# Minibinder design against Mini-ribonuclease 3

The site on Mini-ribonuclease 3 from Candidatus Arthromitus posed a mixed chemical problem: a binder had to cover aliphatic and aromatic side chains while accommodating the charged and polar groups among them. The starting design, an 83-residue minibinder, approached it with two helices joined by a long loop.

Target sequence: MFNLYTYDKKRIKSFNILSIAYIGDCVYEMYFRNYMLRKFGYIDSNKLHLEVIKYVNAKFQNDIYYKIKYLFGEEENYYFKRGRNSKVRTIPKNCSVGNYKTATGLESIVGYLYMVGDFKRLDFIFDEIFKLI

Starting design: DDAERELFQFLFLLRKLRRFLAAYKSGDDDDDDDDADHRSGGRGARDFDLAELEEILDALERNYAEKRAQVARERRRRAAASQ

The two are predicted to dock like this:
């Protein structure tokens, strides 16, 4: 595997956790989009979007986190707790506070793993998620 | 194949972050539609450190450029070997 520019662990710890979670949100959606493309093949962009939104909402992210949380080690749990415990200004309408906080925690794990360049770990985690859907 | 799939993944992330930052810098922050005051300056920087997100965007752009060059080099090697 070609070495890509990534952040070292010290630098990532100094980032605002919501910045890390935002990257995680993008990466999470990317994994699901690629999964749906592989699963359905010839799918138009609207149908792809409709399939992906089933799995990128806070309710689903909360539910899937609790099914896979046993996979996470000490560093991943550190970022999960930072994300879950972060102070946010607003929460989307019709979204429970608990679901939103857990989803932010999961996205923080994903963002951290992407930024540190642990793509094998990301692939493994998402493969486990895909087995459950 | 795998390298090309990785390249498309980076492109997706780049486009998504680039669009977000462009909207954020223009002051288009109407996530709260109940507040119609989109034109008041300074409201768009609330939950993010913009400098951090720009730093991450720069890193992703470098990763994309590097990956694209890798794919191009590998294609040239395969073409040369098939002669």
């Amino acid at each position: 595997m070609f070495n890509l520019y990534t952040y070292d662990k010290k630098r990532i710890k100094s980032f605002n956790i919501l910045s890390i979670a935002y990257i995680g949100d993008c990466v999470y959606e990317m994994y699901f989009r690629n999964y749906m493309l592989r699963k359905f093949g010839y799918i138009d962009s609207n149908k792809l979007h409709l399939e992906v939104i089933k799995y990128v909402n806070a309710k689903f992210q909360n539910d899937i986190y609790y099914k896979i949380k046993y996979l996470f080690g000490e560093e991943e749990n550190y970022y999960f707790k930072r994300g879950r415990n972060s102070k946010v200004r607003t929460i989307p309408k019709n979204c429970s506070v608990g679901n939103y906080k857990t989803a932010t925690g999961l996205e923080s794990i994903v963002g951290y793993l992407y930024m540190v360049g642990d793509f094998k770990r990301l692939d493994f985690i998402f493969d486990e998620i895909f087995k459950l859907i | 194949d795998d390298a090309e799939r990785e390249l498309f993944q980076f492109l997706f992330l780049l486009r998504k972050l680039r669009r977000f930052l462009a909207a954020y810098k223009s002051g288009d922050d109407d996530d709260d539609d109940d507040d119609a005051d989109h034109r008041s300056g300074g409201r768009g920087a609330r939950d993010f450190d913009l400098a951090e997100l720009e730093e991450i965007l720069d890193a992703l752009e470098r990763n994309y450029a590097e990956k694209r060059a890798q794919v191009a080099r590998e294609r040239r090697r395969r073409a040369a070997a098939s002669q």

All structures and all verdicts on binding came from computation, not measurement. Each mutant was made from and compared with the working design, the best so far. Mutated residues belong to the binder, and their contact partners to the target.

1. Leu13→Trp/Arg46→Gln/Ile56→Lys altered both helices and the loop. Leu13 had rested against the target's Cys26, Val27 and Tyr114, and Ile56 against Tyr7, Phe15, Ile23 and Met115; Arg46 had no steady partner. The mutant was predicted to bind far worse and could not be placed reliably. Tryptophan may have been too bulky, or lysine's charge too costly among nonpolar neighbours.

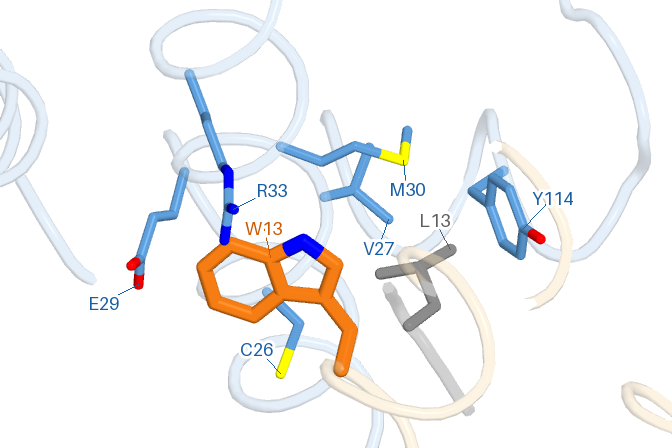
Leu13→Trp is overlaid on the earlier pose near Cys26, Val27 and Tyr114, with the old side chain gray, the new one orange and target residues blue. Here and below, any dashes link polar atoms that lie close in one sampled model; the text follows the consensus of the predictions, so the two can differ.

2. Phe20→Tyr/Ile56→Val/Arg73→Tyr changed the ring lying on the target's Tyr22, shortened Ile56 in its hydrophobic patch and replaced an arginine without steady contacts. Predicted binding was essentially unchanged, so the starting design stayed. Tyr20 still met Tyr22, and Val56 kept its neighbours except Met115. These conservative substitutions seemed tolerated, although new backbone hydrogen bonds from the binder's loop may have offset a loss.

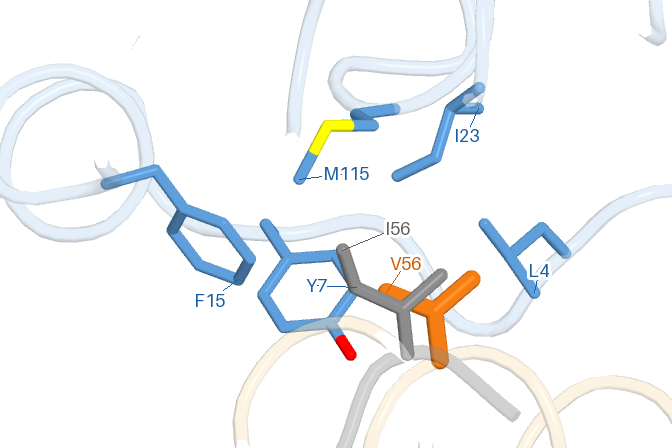
Ile56→Val is shown with the target's Tyr7, Phe15, Ile23 and Met115.

3. Phe12→Tyr/Ile56→Met added a hydroxyl to the ring covering the target's Glu29, Met30 and Arg33, and put an unbranched chain beside Ile23. The pair was predicted to weaken binding, and the pose was uncertain. The hydroxyl or methionine's flexibility could have been responsible.

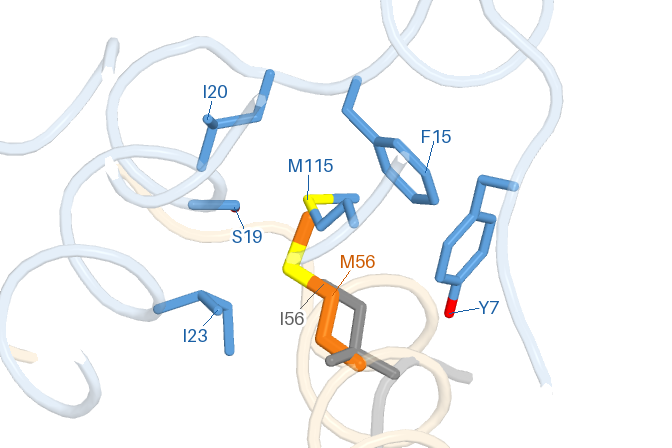
Ile56→Met is shown among the target's Tyr7, Phe15, Ile23 and Met115.

4. In Leu13→Phe/Leu17→Val/Asn63→His/Glu66→Arg, the leucines had faced the target's Cys26 and Tyr22, respectively. Asn63 had touched Leu4 and hydrogen-bonded to the Tyr5 backbone, while Glu66 only grazed that segment. Binding was predicted to be worse, with no dependable pose. Reshaped packing along the first helix and loss of the asparagine were both plausible causes.

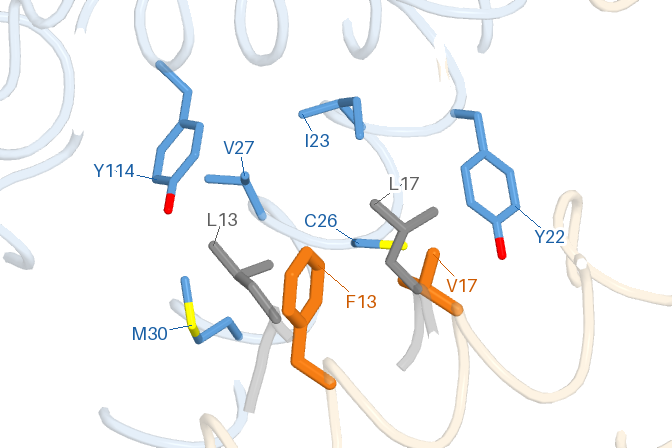
Leu13→Phe and Leu17→Val are shown with the target's Tyr22, Cys26, Val27 and Tyr114.

5. Phe12→Met/Phe48→Asn removed aromatic rings from the target's Met30 and Arg33 and from its Leu18 and Tyr22, respectively. This was predicted to weaken binding severely. No reliable pose emerged, but the mutant had probably given up useful nonpolar surface, particularly with a small amide at position 48.

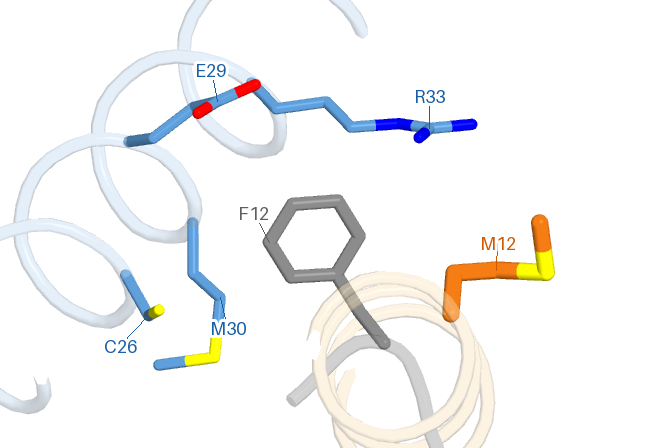
Phe12→Met is overlaid on the earlier pose beside the target's Glu29, Met30 and Arg33.

6. Asp37→Gln/Asp49→Ser neutralized two loop residues. Asp37 had no steady partner, and Asp49 only brushed the target's Ser19. The mutant was predicted to bind better and became the working design. Ser49 hydrogen-bonded through its backbone to Ser19, and Gln37 lightly touched Pro92 and Lys93. The binder's Leu53 gained Tyr22 and Ile23, while Phe48 left Tyr22. Shedding charge may have let the acidic loop settle more favorably.

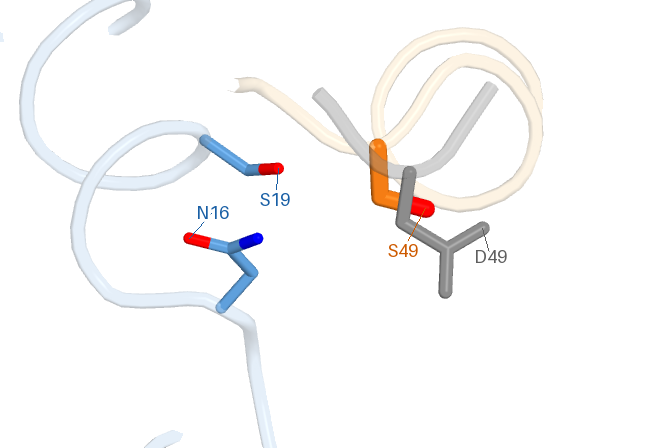
Asp49→Ser is shown with the target's Asn16 and Ser19.

7. Arg5→Gln/Gly41→Ala/Glu55→Gln replaced an uninvolved glycine and two charged residues. Arg5 had paired with the target's Asp123, though close to the like-charged Arg38; Glu55 had paired with Arg11 and touched Tyr7. Much weaker binding was predicted, without a trustworthy pose. Losing the salt bridges or stiffening the loop might explain it.

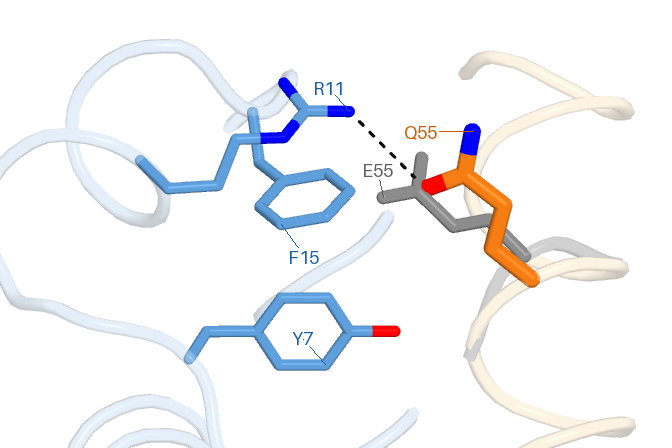
Glu55→Gln is shown near the target's Tyr7, Arg11 and Phe15.

8. Lys16→Tyr/Glu55→Tyr/Glu66→Asp put rings in place of the residues salt-bridged to the target's Glu29 and Arg11, and shortened the then unpartnered Glu66. The mutant was predicted to bind far worse. Its placement was uncertain, but tyrosine could not have supplied either complementary charge, a likely reason for the decline.

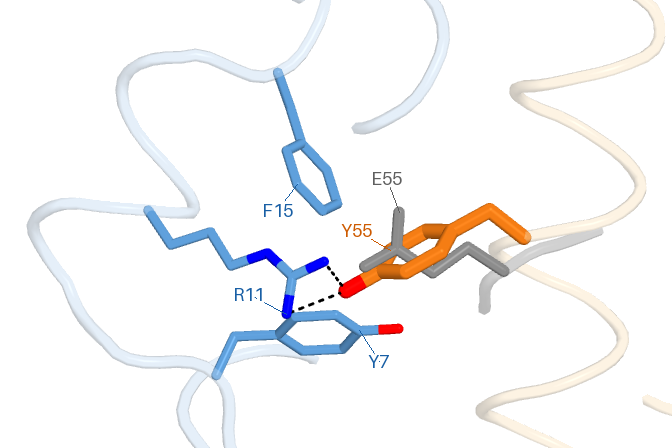
Glu55→Tyr is shown near the target's Tyr7, Arg11 and Phe15.

9. Gln37→Asp/Ser49→Asp/Glu66→Gln restored the loop aspartates and neutralized the unpartnered Glu66. Gln37 had skimmed the target's Pro92 and Lys93, and Ser49 had bonded to Ser19. These mutations were predicted to weaken binding. Asp49 lost that hydrogen bond, while Asp37 met Ile53 and Gln66 met Leu4. The reversal supported the neutral loop pair without showing which member mattered.

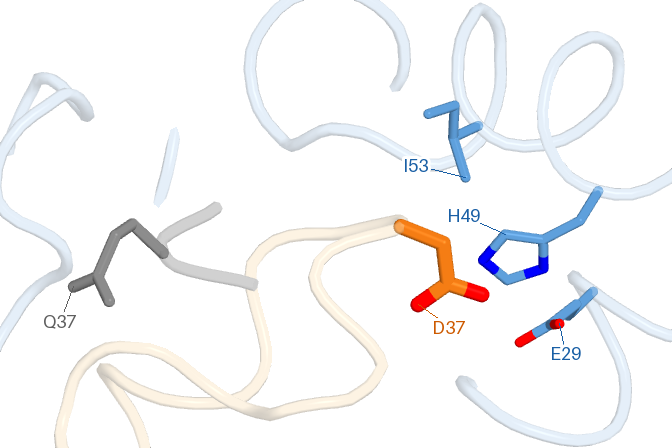
Gln37→Asp is shown with the target's Glu29, His49 and Ile53, the old binder overlaid on the new pose.

10. Arg46→Ala/Ser49→Gly/Asn63→Val changed a residue grazing the target's Arg89 and those bonded to Ser19 and the Tyr5 backbone. The prediction was for weaker binding. Gly49 kept its backbone bond, but Val63 only leaned on Asn3 and Leu4, and the binder's Leu13 and Leu53 lost Val27 and Tyr22, respectively. Valine's inability to replace the amide's hydrogen bond probably contributed.

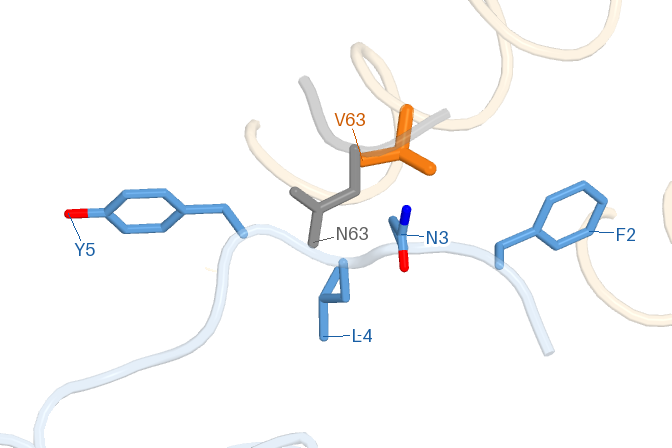
Asn63→Val is shown beside the target's Asn3, Leu4 and Tyr5.

11. Gln9→Tyr/Phe12→Ile/Gly41→Ala/Asn63→Gln altered the residues covering the target's Met30, the free loop glycine and the link to Tyr5. The mutant was predicted to bind much worse. The pose shifted, and although Tyr9 hydrogen-bonded to Asn34, Ile12 lost Arg33 and hardly reached Met30. Gln63 touched Tyr5 without bonding to its backbone, suggesting that the amide's reach mattered.

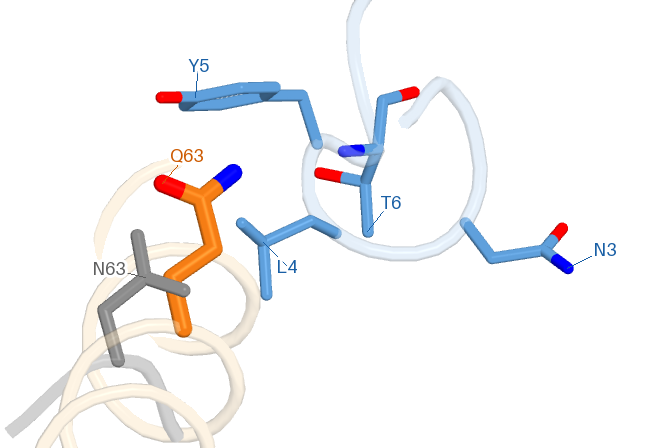
Asn63→Gln is shown beside the target's Leu4, Tyr5 and Thr6.

12. Phe12→Tyr/Leu13→Ile/Asp47→Glu/Glu52→Lys changed the hydrophobic pair around the target's Met30 and two acids. Asp47 had paired with Arg89, and Glu52 had hydrogen-bonded to Ser19 and the Asn16 backbone. A large loss of binding was predicted, and no pose was convincing. Lysine cannot accept hydrogen bonds as glutamate does, making the charge reversal one suspect among several.

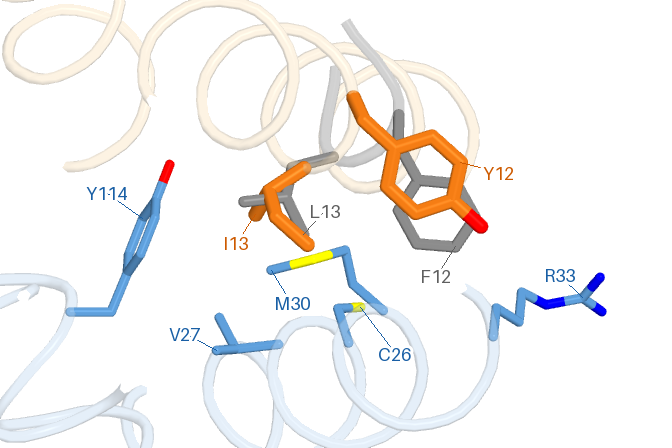
Leu13→Ile and Phe12→Tyr are shown with the target's Cys26, Val27, Met30, Arg33 and Tyr114.

13. Arg5→Gln/Ser40→Arg/Ile56→Phe replaced the arginine near the target's Arg38 and Asp123, a serine bonded to Asp25, and the isoleucine against Tyr7, Phe15, Ile23 and Met115. The combination was predicted to strengthen binding and was carried forward. In a shifted pose, Phe56 lay against Ile23, Tyr114 and Met115, Gln5 grazed Asn34, and Arg40 had no steady partner. The rigid ring may have suited this hydrophobic patch, though relief of repulsion from Arg38 could also have helped.

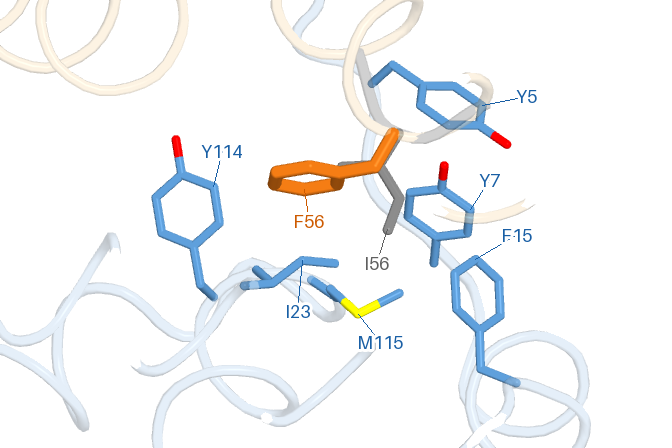
Ile56→Phe is shown with the target's Ile23, Tyr114 and Met115.

14. Phe48→Met/Ala59→Leu exchanged the ring on the target's Leu18 and Ser19 and enlarged the alanine on Tyr5. Binding was predicted to weaken sharply. Met48 kept the same neighbours, but the binder moved: Leu59 met Phe15, Phe12 lost Arg33, and Leu13 lost Val27 and Tyr114. Disrupted packing along the first helix probably outweighed its new polar contacts.

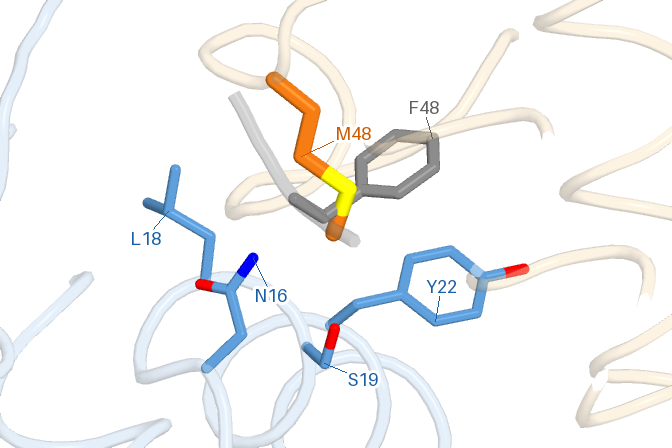
Phe48→Met is shown with the target's Leu18, Ser19 and Tyr22.

15. Leu13→Lys/Ala45→Glu/Glu66→Ile changed the leucine among the target's Cys26, Val27, Met30 and Tyr114, an unpartnered alanine, and the glutamate then touching Phe2. The mutant was predicted to bind far worse and had no reliable placement. Burying a charge at position 13 seemed the likeliest penalty.

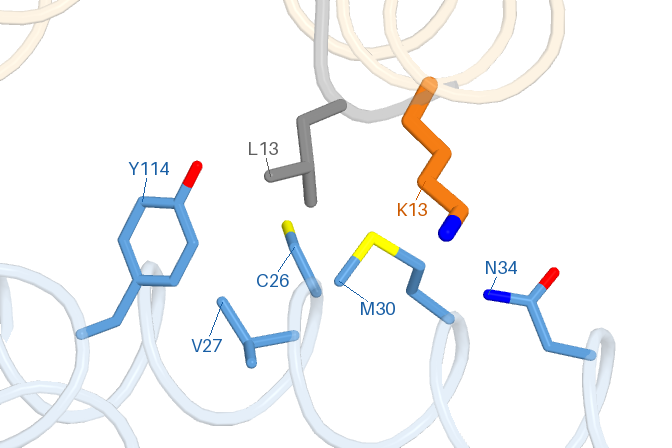
Leu13→Lys is overlaid on the earlier pose among the target's Cys26, Val27, Met30 and Tyr114.

16. Ala36→Asp/Arg43→Ile/Arg46→Lys/Ala59→Leu combined three loop positions lacking steady contacts with the alanine on the target's Tyr5. Stronger binding was predicted, and this became the working design. Leu59 spanned Tyr5, Thr6 and Tyr7, Ile43 brushed Tyr100, and the binder's Lys16 lay closer against Glu29, although Phe56 lost Met115. Leucine's added coverage plausibly helped. Its different fate in mutant 14 suggested that it depended on retaining Phe48 or on these loop mutations.

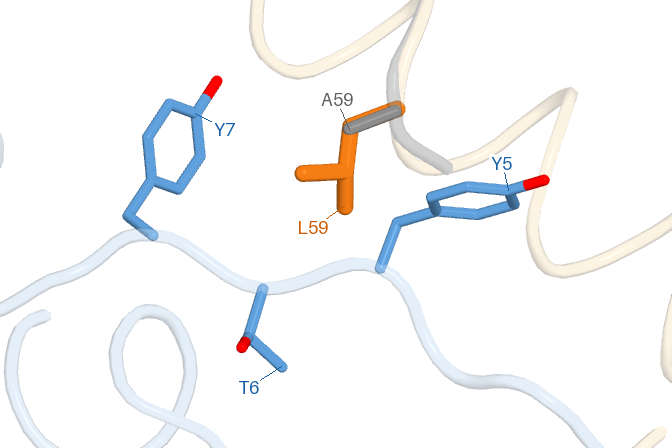
Ala59→Leu is shown against the target's Tyr5, Thr6 and Tyr7.

Mutant 16 was the best overall, carrying the mutations of mutants 6, 13 and 16. It was predicted to bind far better than the starting design, with a confidently modelled interface.

Final design: DDAEQELFQFLFLLRKLRRFLAAYKSGDDDDDDDDDQHRRGGIGAKDFSLAELEEFLDLLERNYAEKRAQVARERRRRAAASQ

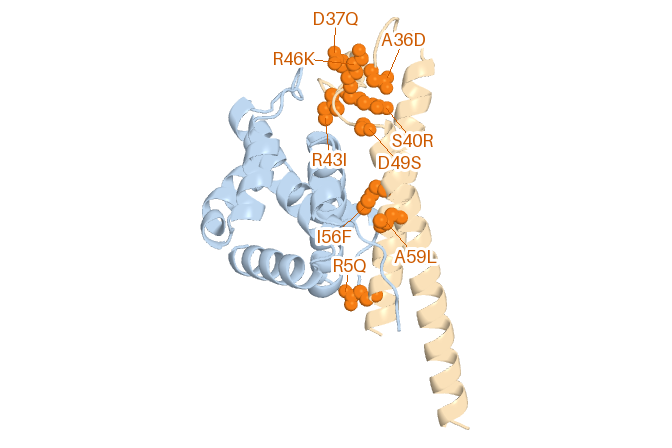
The final complex is shown with the target pale blue, the binder pale orange and side chains that differ from the start as orange spheres.

## What the predictions favored

No mutation was tested alone, so these preferences remained inferences. The predictions favored a hydrophobic centre: binder Phe12 over the target's Met30 and Arg33, Leu13 against Cys26, Val27 and Tyr114, and Phe56 against Ile23 and Tyr114. Binder Leu17, Leu53 and an aromatic ring at position 20 covered Tyr22. Phe48 on the target's Leu18 was favored, as was Leu59 along Tyr5 to Tyr7 when Phe48 was present.

Around that centre, the models favored matched polar groups: binder Lys16 and Glu55 opposite Glu29 and Arg11, Glu52 bonding to Asn16 and Ser19, and the short amide of Asn63 reaching the Tyr5 backbone. Neutral residues at loop positions 37 and 49 were preferred to the aspartate pair.

The changes to avoid were those seen only in mutants with weaker predicted binding: lysine at binder positions 13 or 56, other replacements for Phe12, Leu13 or Phe48, and loss of the side chains that met the target's charges and backbone at positions 16, 52, 55 and 63.